The target was a tetratricopeptide repeat protein from Nostoc sp.

Target sequence: FLNYRQGNHKLAIADFNQALQINPNLADAYGNRGLAEYALGDRKNAINDLEQAASLFQRQGDTLRYKQTQALLEQIQP

Starting minibinder sequence: MSEIDKILAQIIAEFGQLRISSIDLAERIAEKMEELFKELGMPDEEASEKAKEIFEIILDFMMSLIDKLLKKINELVKEEKKEEEKKEE

Predicted starting complex, target first:
Amino acid sequence: FLNYRQGNHKLAIADFNQALQINPNLADAYGNRGLAEYALGDRKNAINDLEQAASLFQRQGDTLRYKQTQALLEQIQP
Amino acid sequence: MSEIDKILAQIIAEFGQLRISSIDLAERIAEKMEELFKELGMPDEEASEKAKEIFEIILDFMMSLIDKLLKKINELVKEEKKEEEKKEE
């Protein structure tokens, strides 16, 4: 199953990239791209994307998703 | 940024999430199929190989479907934007 998970996460990341190229303020897309990057072992890009999602959630007043994203960041950092 | 672009971006992002959800669903189905094969008397290794075949069939189909839908959606949006430009003249 691992090869299919990796290939499909890469396809999902490409979809998120296209969405963010059209609308760079989609906090959910940064968050989901970050999780997909983490699943691929790309920890640095995952952290960067999750930090961007948290910043956008905070500015948009979405305190719940901000806190959820901060918790994910704490979980995946060394 | 237009309202059409905002909606299109959200749709594309939802399809990205659908790819990830499809992996999880296919895996759950394959695990249940493996359990079924074992209950029917299939040896463990054979049951695992047949379940893997089912997983791959589901994913290949779902990813092909998602690609086809995204291509169609992009074509439809491009066509409607071109028609809208003609009306503004």

All structures and binding outcomes described here came from computation, not from experiment.

Step 1 applied A9E+E27H to the starting design, the initial reference, and ranked far worse. Both swaps lay in binder helix 1, where A9 had nestled against target A19, I22 and N23, and E27 had touched target F1 and formed a salt bridge with target R5. The variant could not be placed reliably. Plausibly, glutamate was too large and charged for the alanine's niche, while the mostly neutral histidine was a poor partner for arginine.

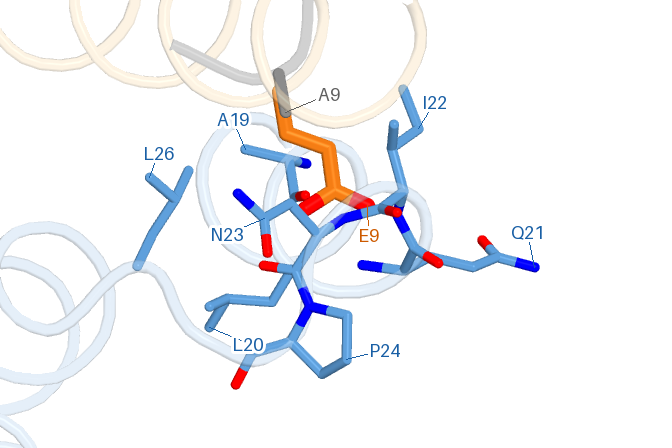
A9E is overlaid on the reference pose near target A19, I22 and N23, with the old side chain gray, the new one orange and target residues blue. Each close-up shows one of several predicted models, with close polar atoms joined by dashes; the text counts only contacts that most of the models share.

Step 2, I20Y+E56W, was predicted to be severely damaging. Binder I20, in helix 1, had rested against target H9, A12 and F16, and binder E56, in helix 2, against target Y4. No dependable model of the complex emerged, so crowding by either new aromatic side chain was only a possible explanation.

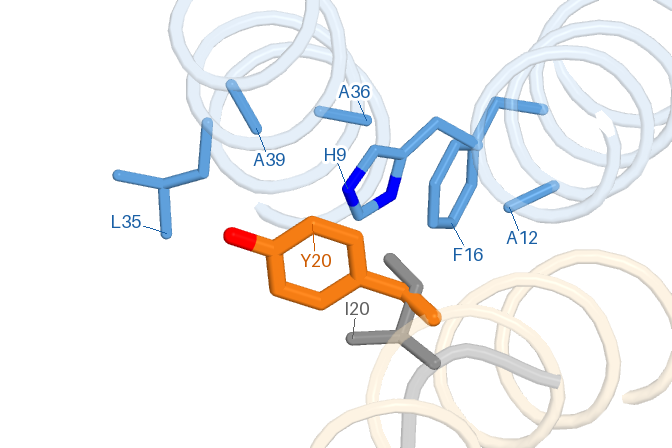
I20Y is shown with target H9, A12 and F16.

In step 3, A13S+L59A ranked better and became the reference. Binder S13, in helix 1, skimmed target F16, A19, L26 and A29 as alanine had, and also approached target N32. In helix 2, the smaller A59 still met target Y4. Binder Q17 now lay against target F16 and N32, while binder I20 lost its contact with F16. A small polar group near the asparagine or reduced bulk beside the tyrosine may have let the helices settle, but neither swap was tested alone.

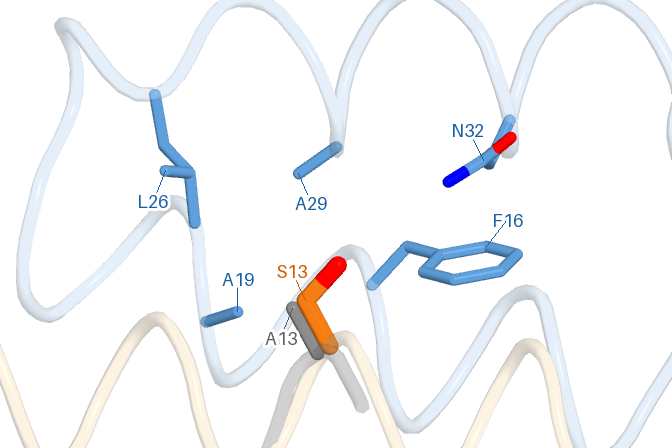
A13S is shown among target F16, A19, L26, A29 and N32.

Step 4 introduced D5Y+M63W, which ranked far worse than the reference. Binder Y5, early in helix 1, kept the aspartate's contact with target I22. In helix 2, M63 had leaned on target N8, whereas W63 lay against target Y4, G7 and L11. The bulky indole may have suited this site poorly, although the tyrosine could also have contributed.

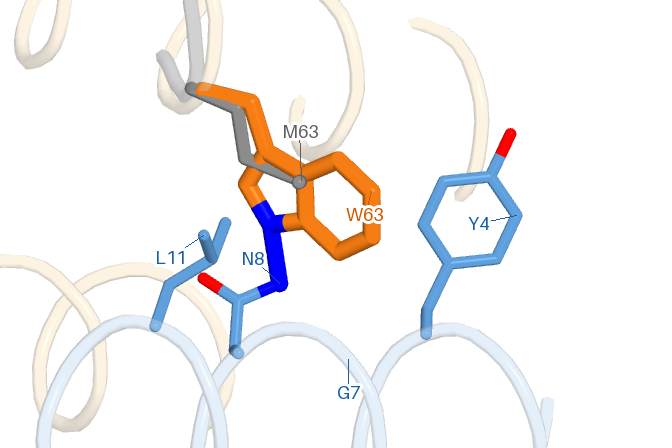
M63W appears beside target Y4, G7, N8 and L11.

For step 5, R19N+I23S, the prediction was severe damage. In binder helix 1, R19 had formed a salt bridge with target D15 and a backbone hydrogen bond with target N8, while lying along target L11 and A12. Binder I23 had covered target R5 and N8. The variant had no trustworthy placement, but short, neutral, polar side chains would be expected to sacrifice both charge pairing and nonpolar surface.

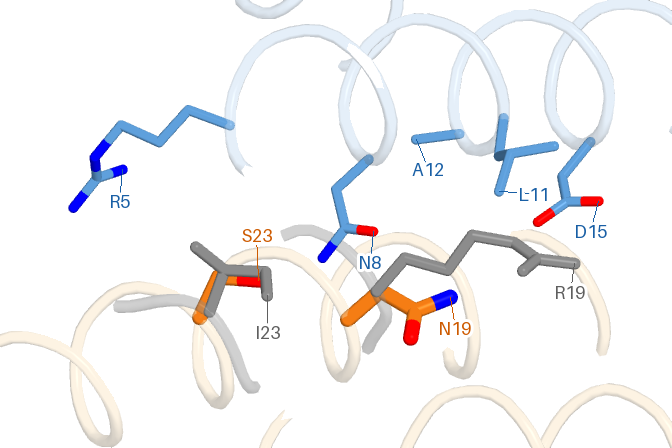
R19N+I23S is overlaid on the reference pose with target R5, N8, L11, A12 and D15.

Step 6 tested R19K+F55H and ranked worse. Binder K19 preserved the salt bridge to target D15 but not the backbone hydrogen bond with target N8. In helix 2, H55 met target F1 and Y4 as phenylalanine had. Elsewhere, binder Q17 ceased packing against target F16 and N32, and binder E27 against target F1, although binder I20 regained F16. Either charge alone was not enough to replace arginine, or the more polar histidine suited the aromatic patch less well, or perhaps both.

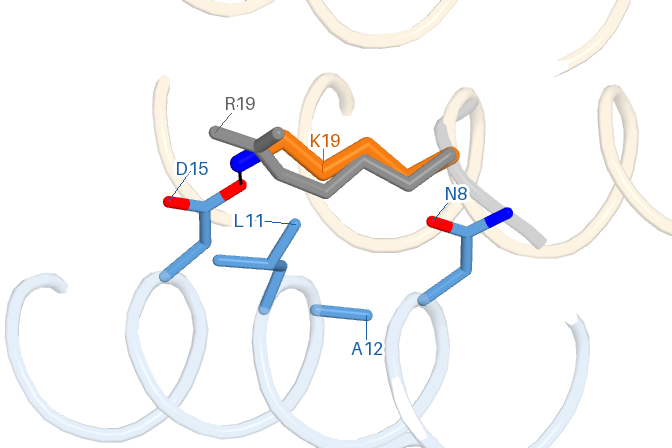
R19K is shown with target N8, L11, A12 and D15.

The swaps of step 7, F55I+A59F+D60E, were predicted to be damaging. All lay in binder helix 2, around target Y4. Binder I55 kept target F1 but lost Y4, and binder E60 only grazed the tyrosine to which aspartate had hydrogen-bonded. Binder F59 reached target N8 as well as Y4, and binder I20 and M63 gained target F16 and L11, respectively. These additions apparently did not offset the disturbed fit around the tyrosine.

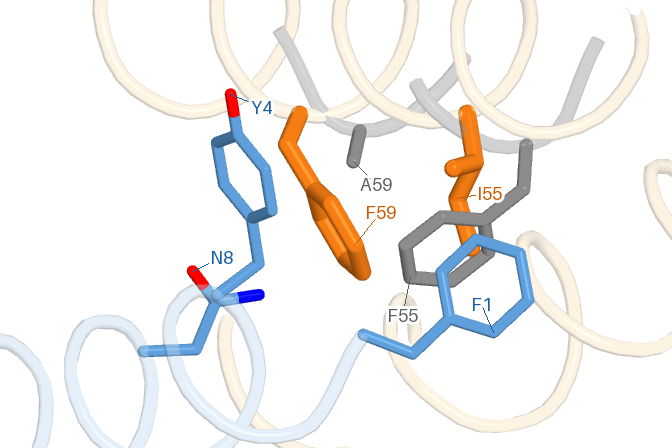
F55I+A59F appears with target F1, Y4 and N8.

With L8Y+R19E+I23M, all in helix 1, step 8 ranked worse. Binder E19 retained the backbone hydrogen bond with target N8 and added a hydrogen bond to the backbone of target A12, but it put a negative charge beside target D15. Turning a salt bridge into repulsion was a likely cost. Binder M23 also lost target R5 while keeping N8, and binder Y8 met target I22 as leucine had.

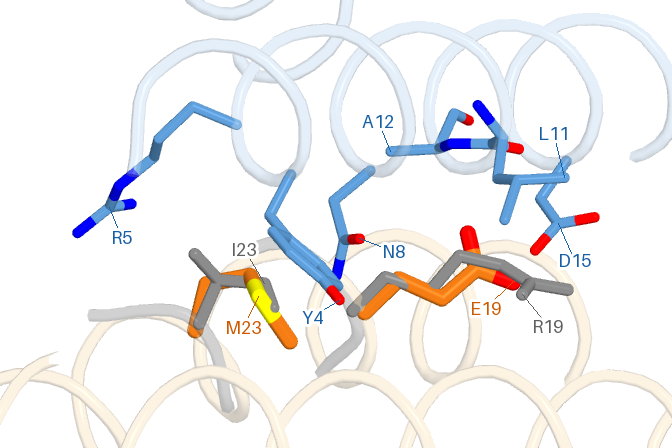
R19E+I23M is shown near target R5, N8, A12 and D15.

Step 9, F55T+M63V+L70W, ranked far worse. Along binder helix 2, T55 lost hold of target F1 and Y4, V63 only brushed target N8 and L11, and W70 remained at the fringe of target D15 and Q18. Binder G16 gained a backbone hydrogen bond to target D15, and binder I20 regained target F16. Even so, the shorter residues at binder positions 55 and 63 probably left this helix poorly anchored.

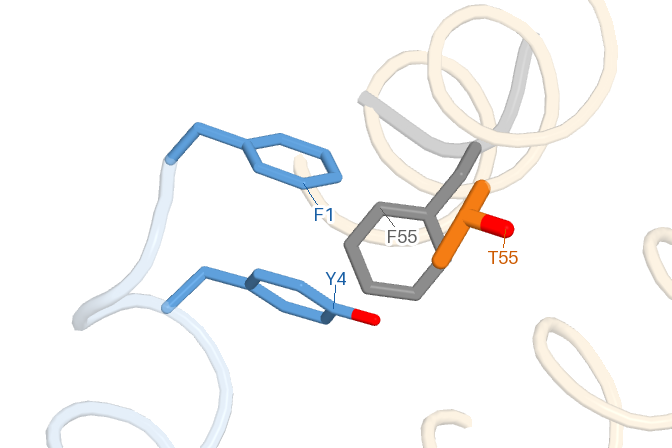
F55T is shown beside target F1 and Y4.

Step 10, F15L+M63N+E83K, was predicted to be advantageous, and all three swaps entered the reference. Where binder M63 had simply rested against target N8, N63 hydrogen-bonded to it. Binder L15, in helix 1, stayed marginal to target D15, and position 83 in helix 2 had no persistent contact before or after. Amides can both donate and accept hydrogen bonds, so the asparagine pairing was the likeliest source of the gain, though it was not isolated.

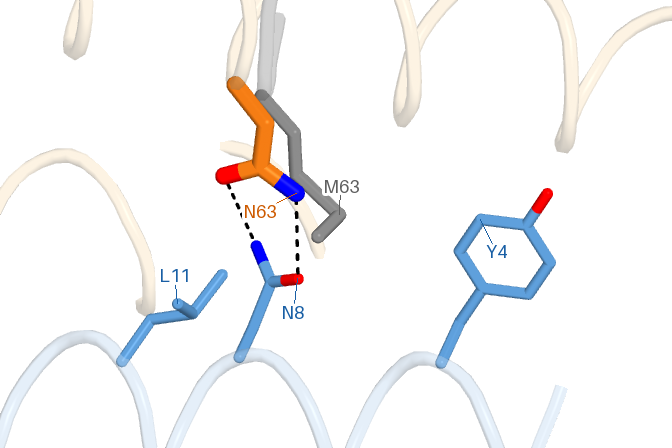
M63N appears with target Y4, N8 and L11.

In step 11, E31K+L65I+L70K was predicted to be tolerated, ranking about level with the reference, which was kept. Binder positions 31 and 65 remained out of steady contact. Binder K70 replaced a glancing leucine contact with a salt bridge to target D15 and a hydrogen bond to target Q18, while binder A30 lost its contact with target F1. Polar bonds at an interface's edge compete with water, which may explain the lack of net gain.

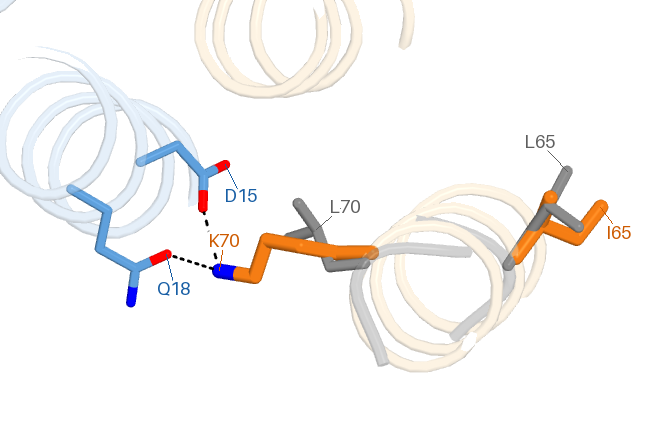
L65I+L70K is shown with target D15 and Q18.

Step 12 made the swaps S13A+L15F+N63M and ranked worse. Each restored a starting residue. Binder M63 traded the hydrogen bond to target N8 for plain packing, A13 no longer approached target L26 or N32, and F15 stayed peripheral. Binder R19 also lost its backbone hydrogen bond with target N8, and binder A30 left target F1. The result supported the value of binder S13, L15 and N63 as a group, without separating them.

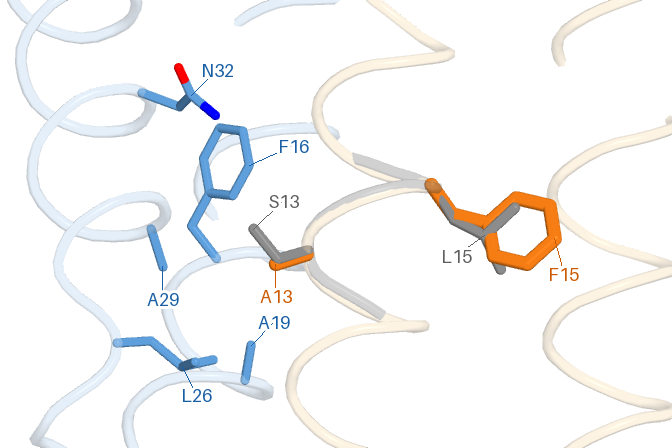
S13A+L15F appears with target F16, A19, L26, A29 and N32.

A9E+R19Q+N74M, in step 13, ranked far worse. Binder A9 had fitted against target A19, I22 and N23, and binder R19 had paired with target D15, whereas N74 in helix 2 had hardly reached target Q18. The variant's placement was too uncertain to read contacts from. As in step 1, glutamate may have crowded the alanine's site, and neutral glutamine could not supply the arginine's salt bridge.

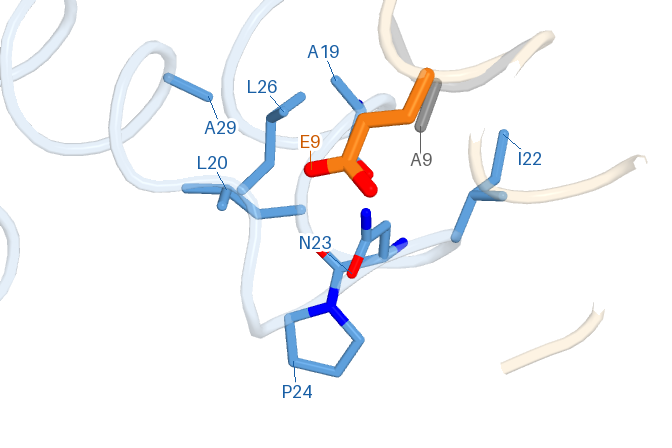
A9E is overlaid on the reference pose among target A19, I22, N23 and L26.

Step 14 brought in S13I+E27I+E56P, a combination predicted to be severely damaging. Binder I13 pressed against target F16, A19, L26, D28 and A29, a surface serine had only skimmed. Binder I27 kept target F1 but lost the salt bridge to target R5. Binder P56 still touched target Y4, although proline lacks the backbone amide hydrogen that a helix uses. Crowding, lost charge pairing and helix strain were all plausible causes.

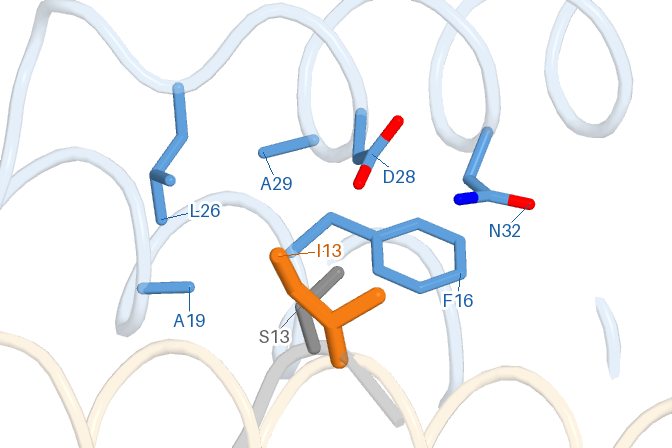
S13I is shown among target F16, A19, L26, D28 and A29.

Step 15, I23E+E27Y, ranked worse. Binder E23 formed a salt bridge with target R5 and a hydrogen bond to its backbone, but gave up the isoleucine's contact with target Y4. Binder Y27 stayed on target F1 without bridging to R5. Moving the acid along the helix thus seemed a poor exchange, perhaps because a carboxylate had to shed water at a site that suited a nonpolar group.

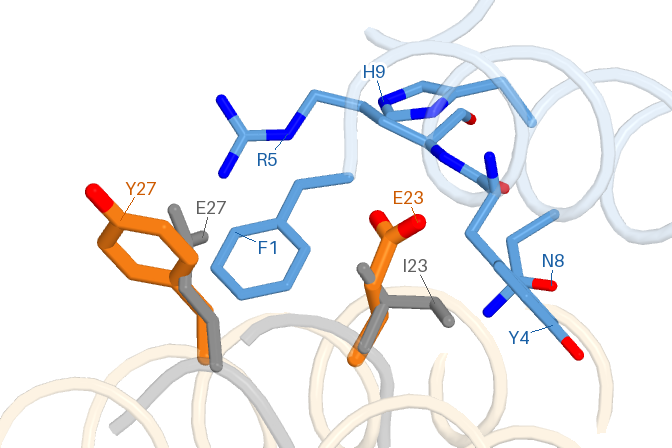
I23E+E27Y appears with target F1, Y4, R5 and N8.

In step 16, D5E+A59T was predicted to be damaging. Binder E5 still met target I22, and binder T59 still met target Y4, so the contacts did not explain the result. One possibility was that the beta-branched threonine suited helix 2 less well than alanine.

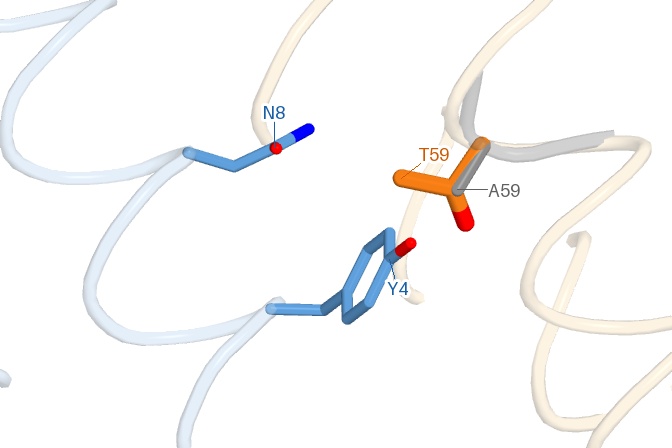
A59T is shown beside target Y4 and N8.

Step 17 combined D5F+D60F+L70H and ranked about the same, leaving the reference unchanged. Binder F5 kept target I22, while F60 lost the aspartate's hydrogen bond and packing with target Y4. Binder H70 hydrogen-bonded to target D15 and Q18, which leucine could not do. Binder N74 also gained a hydrogen bond to target Q18, and binder V77 took over from L8 against target I22. Gains and losses may have cancelled.

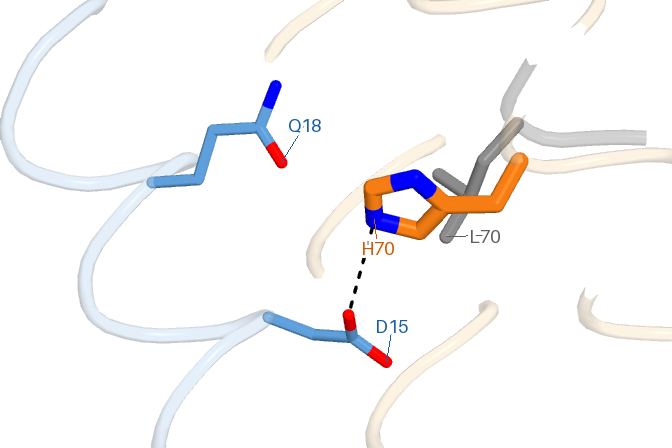
L70H appears with target D15 and Q18.

The best design overall was the reference set in step 10, carrying A13S+F15L+L59A+M63N+E83K. It ranked far better than the start, and its interface was predicted with confidence.

Final sequence: MSEIDKILAQIISELGQLRISSIDLAERIAEKMEELFKELGMPDEEASEKAKEIFEIIADFMNSLIDKLLKKINELVKEEKKKEEKKEE

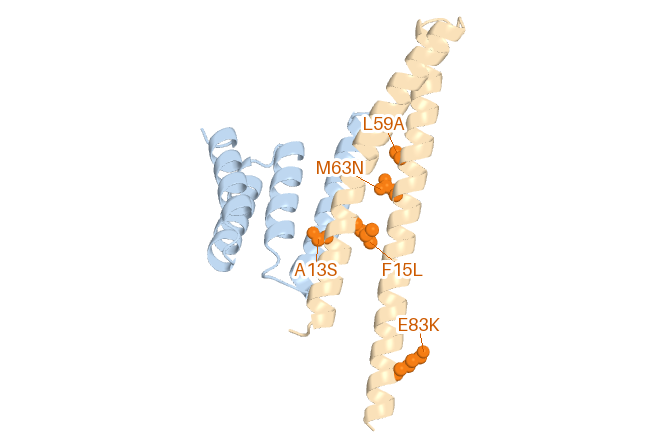
The whole final complex is shown with the target pale blue, the binder pale orange and the side chains that differ from the start as orange spheres.

Taken together, the predictions favored a binder whose first helix combined close nonpolar packing with complementary charges. That meant arginine at binder position 19, lying along target L11 and A12 and pairing with D15, and acids at binder positions 24 and 27, facing target R5. It also meant isoleucines at binder positions 20 and 23, alanine at 9 against target A19, I22 and N23, and a small residue such as serine at 13. In helix 2, the predictions favored surrounding target F1 and Y4 with binder F55, E56 and a compact A59, and offering target N8 a hydrogen-bonding amide at binder position 63. Binder D60 hydrogen-bonded to target Y4 but was replaceable in one combination, and added polar bonds from binder position 70 came with no net predicted gain.

The predictions disfavored extra bulk at binder positions 9, 13, 20 and 59, tryptophan or valine at 63, tryptophan or proline at 56, and every tested replacement of binder R19, I23, E27 or F55. Because the swaps always came in groups, each of these preferences remained an inference from combinations.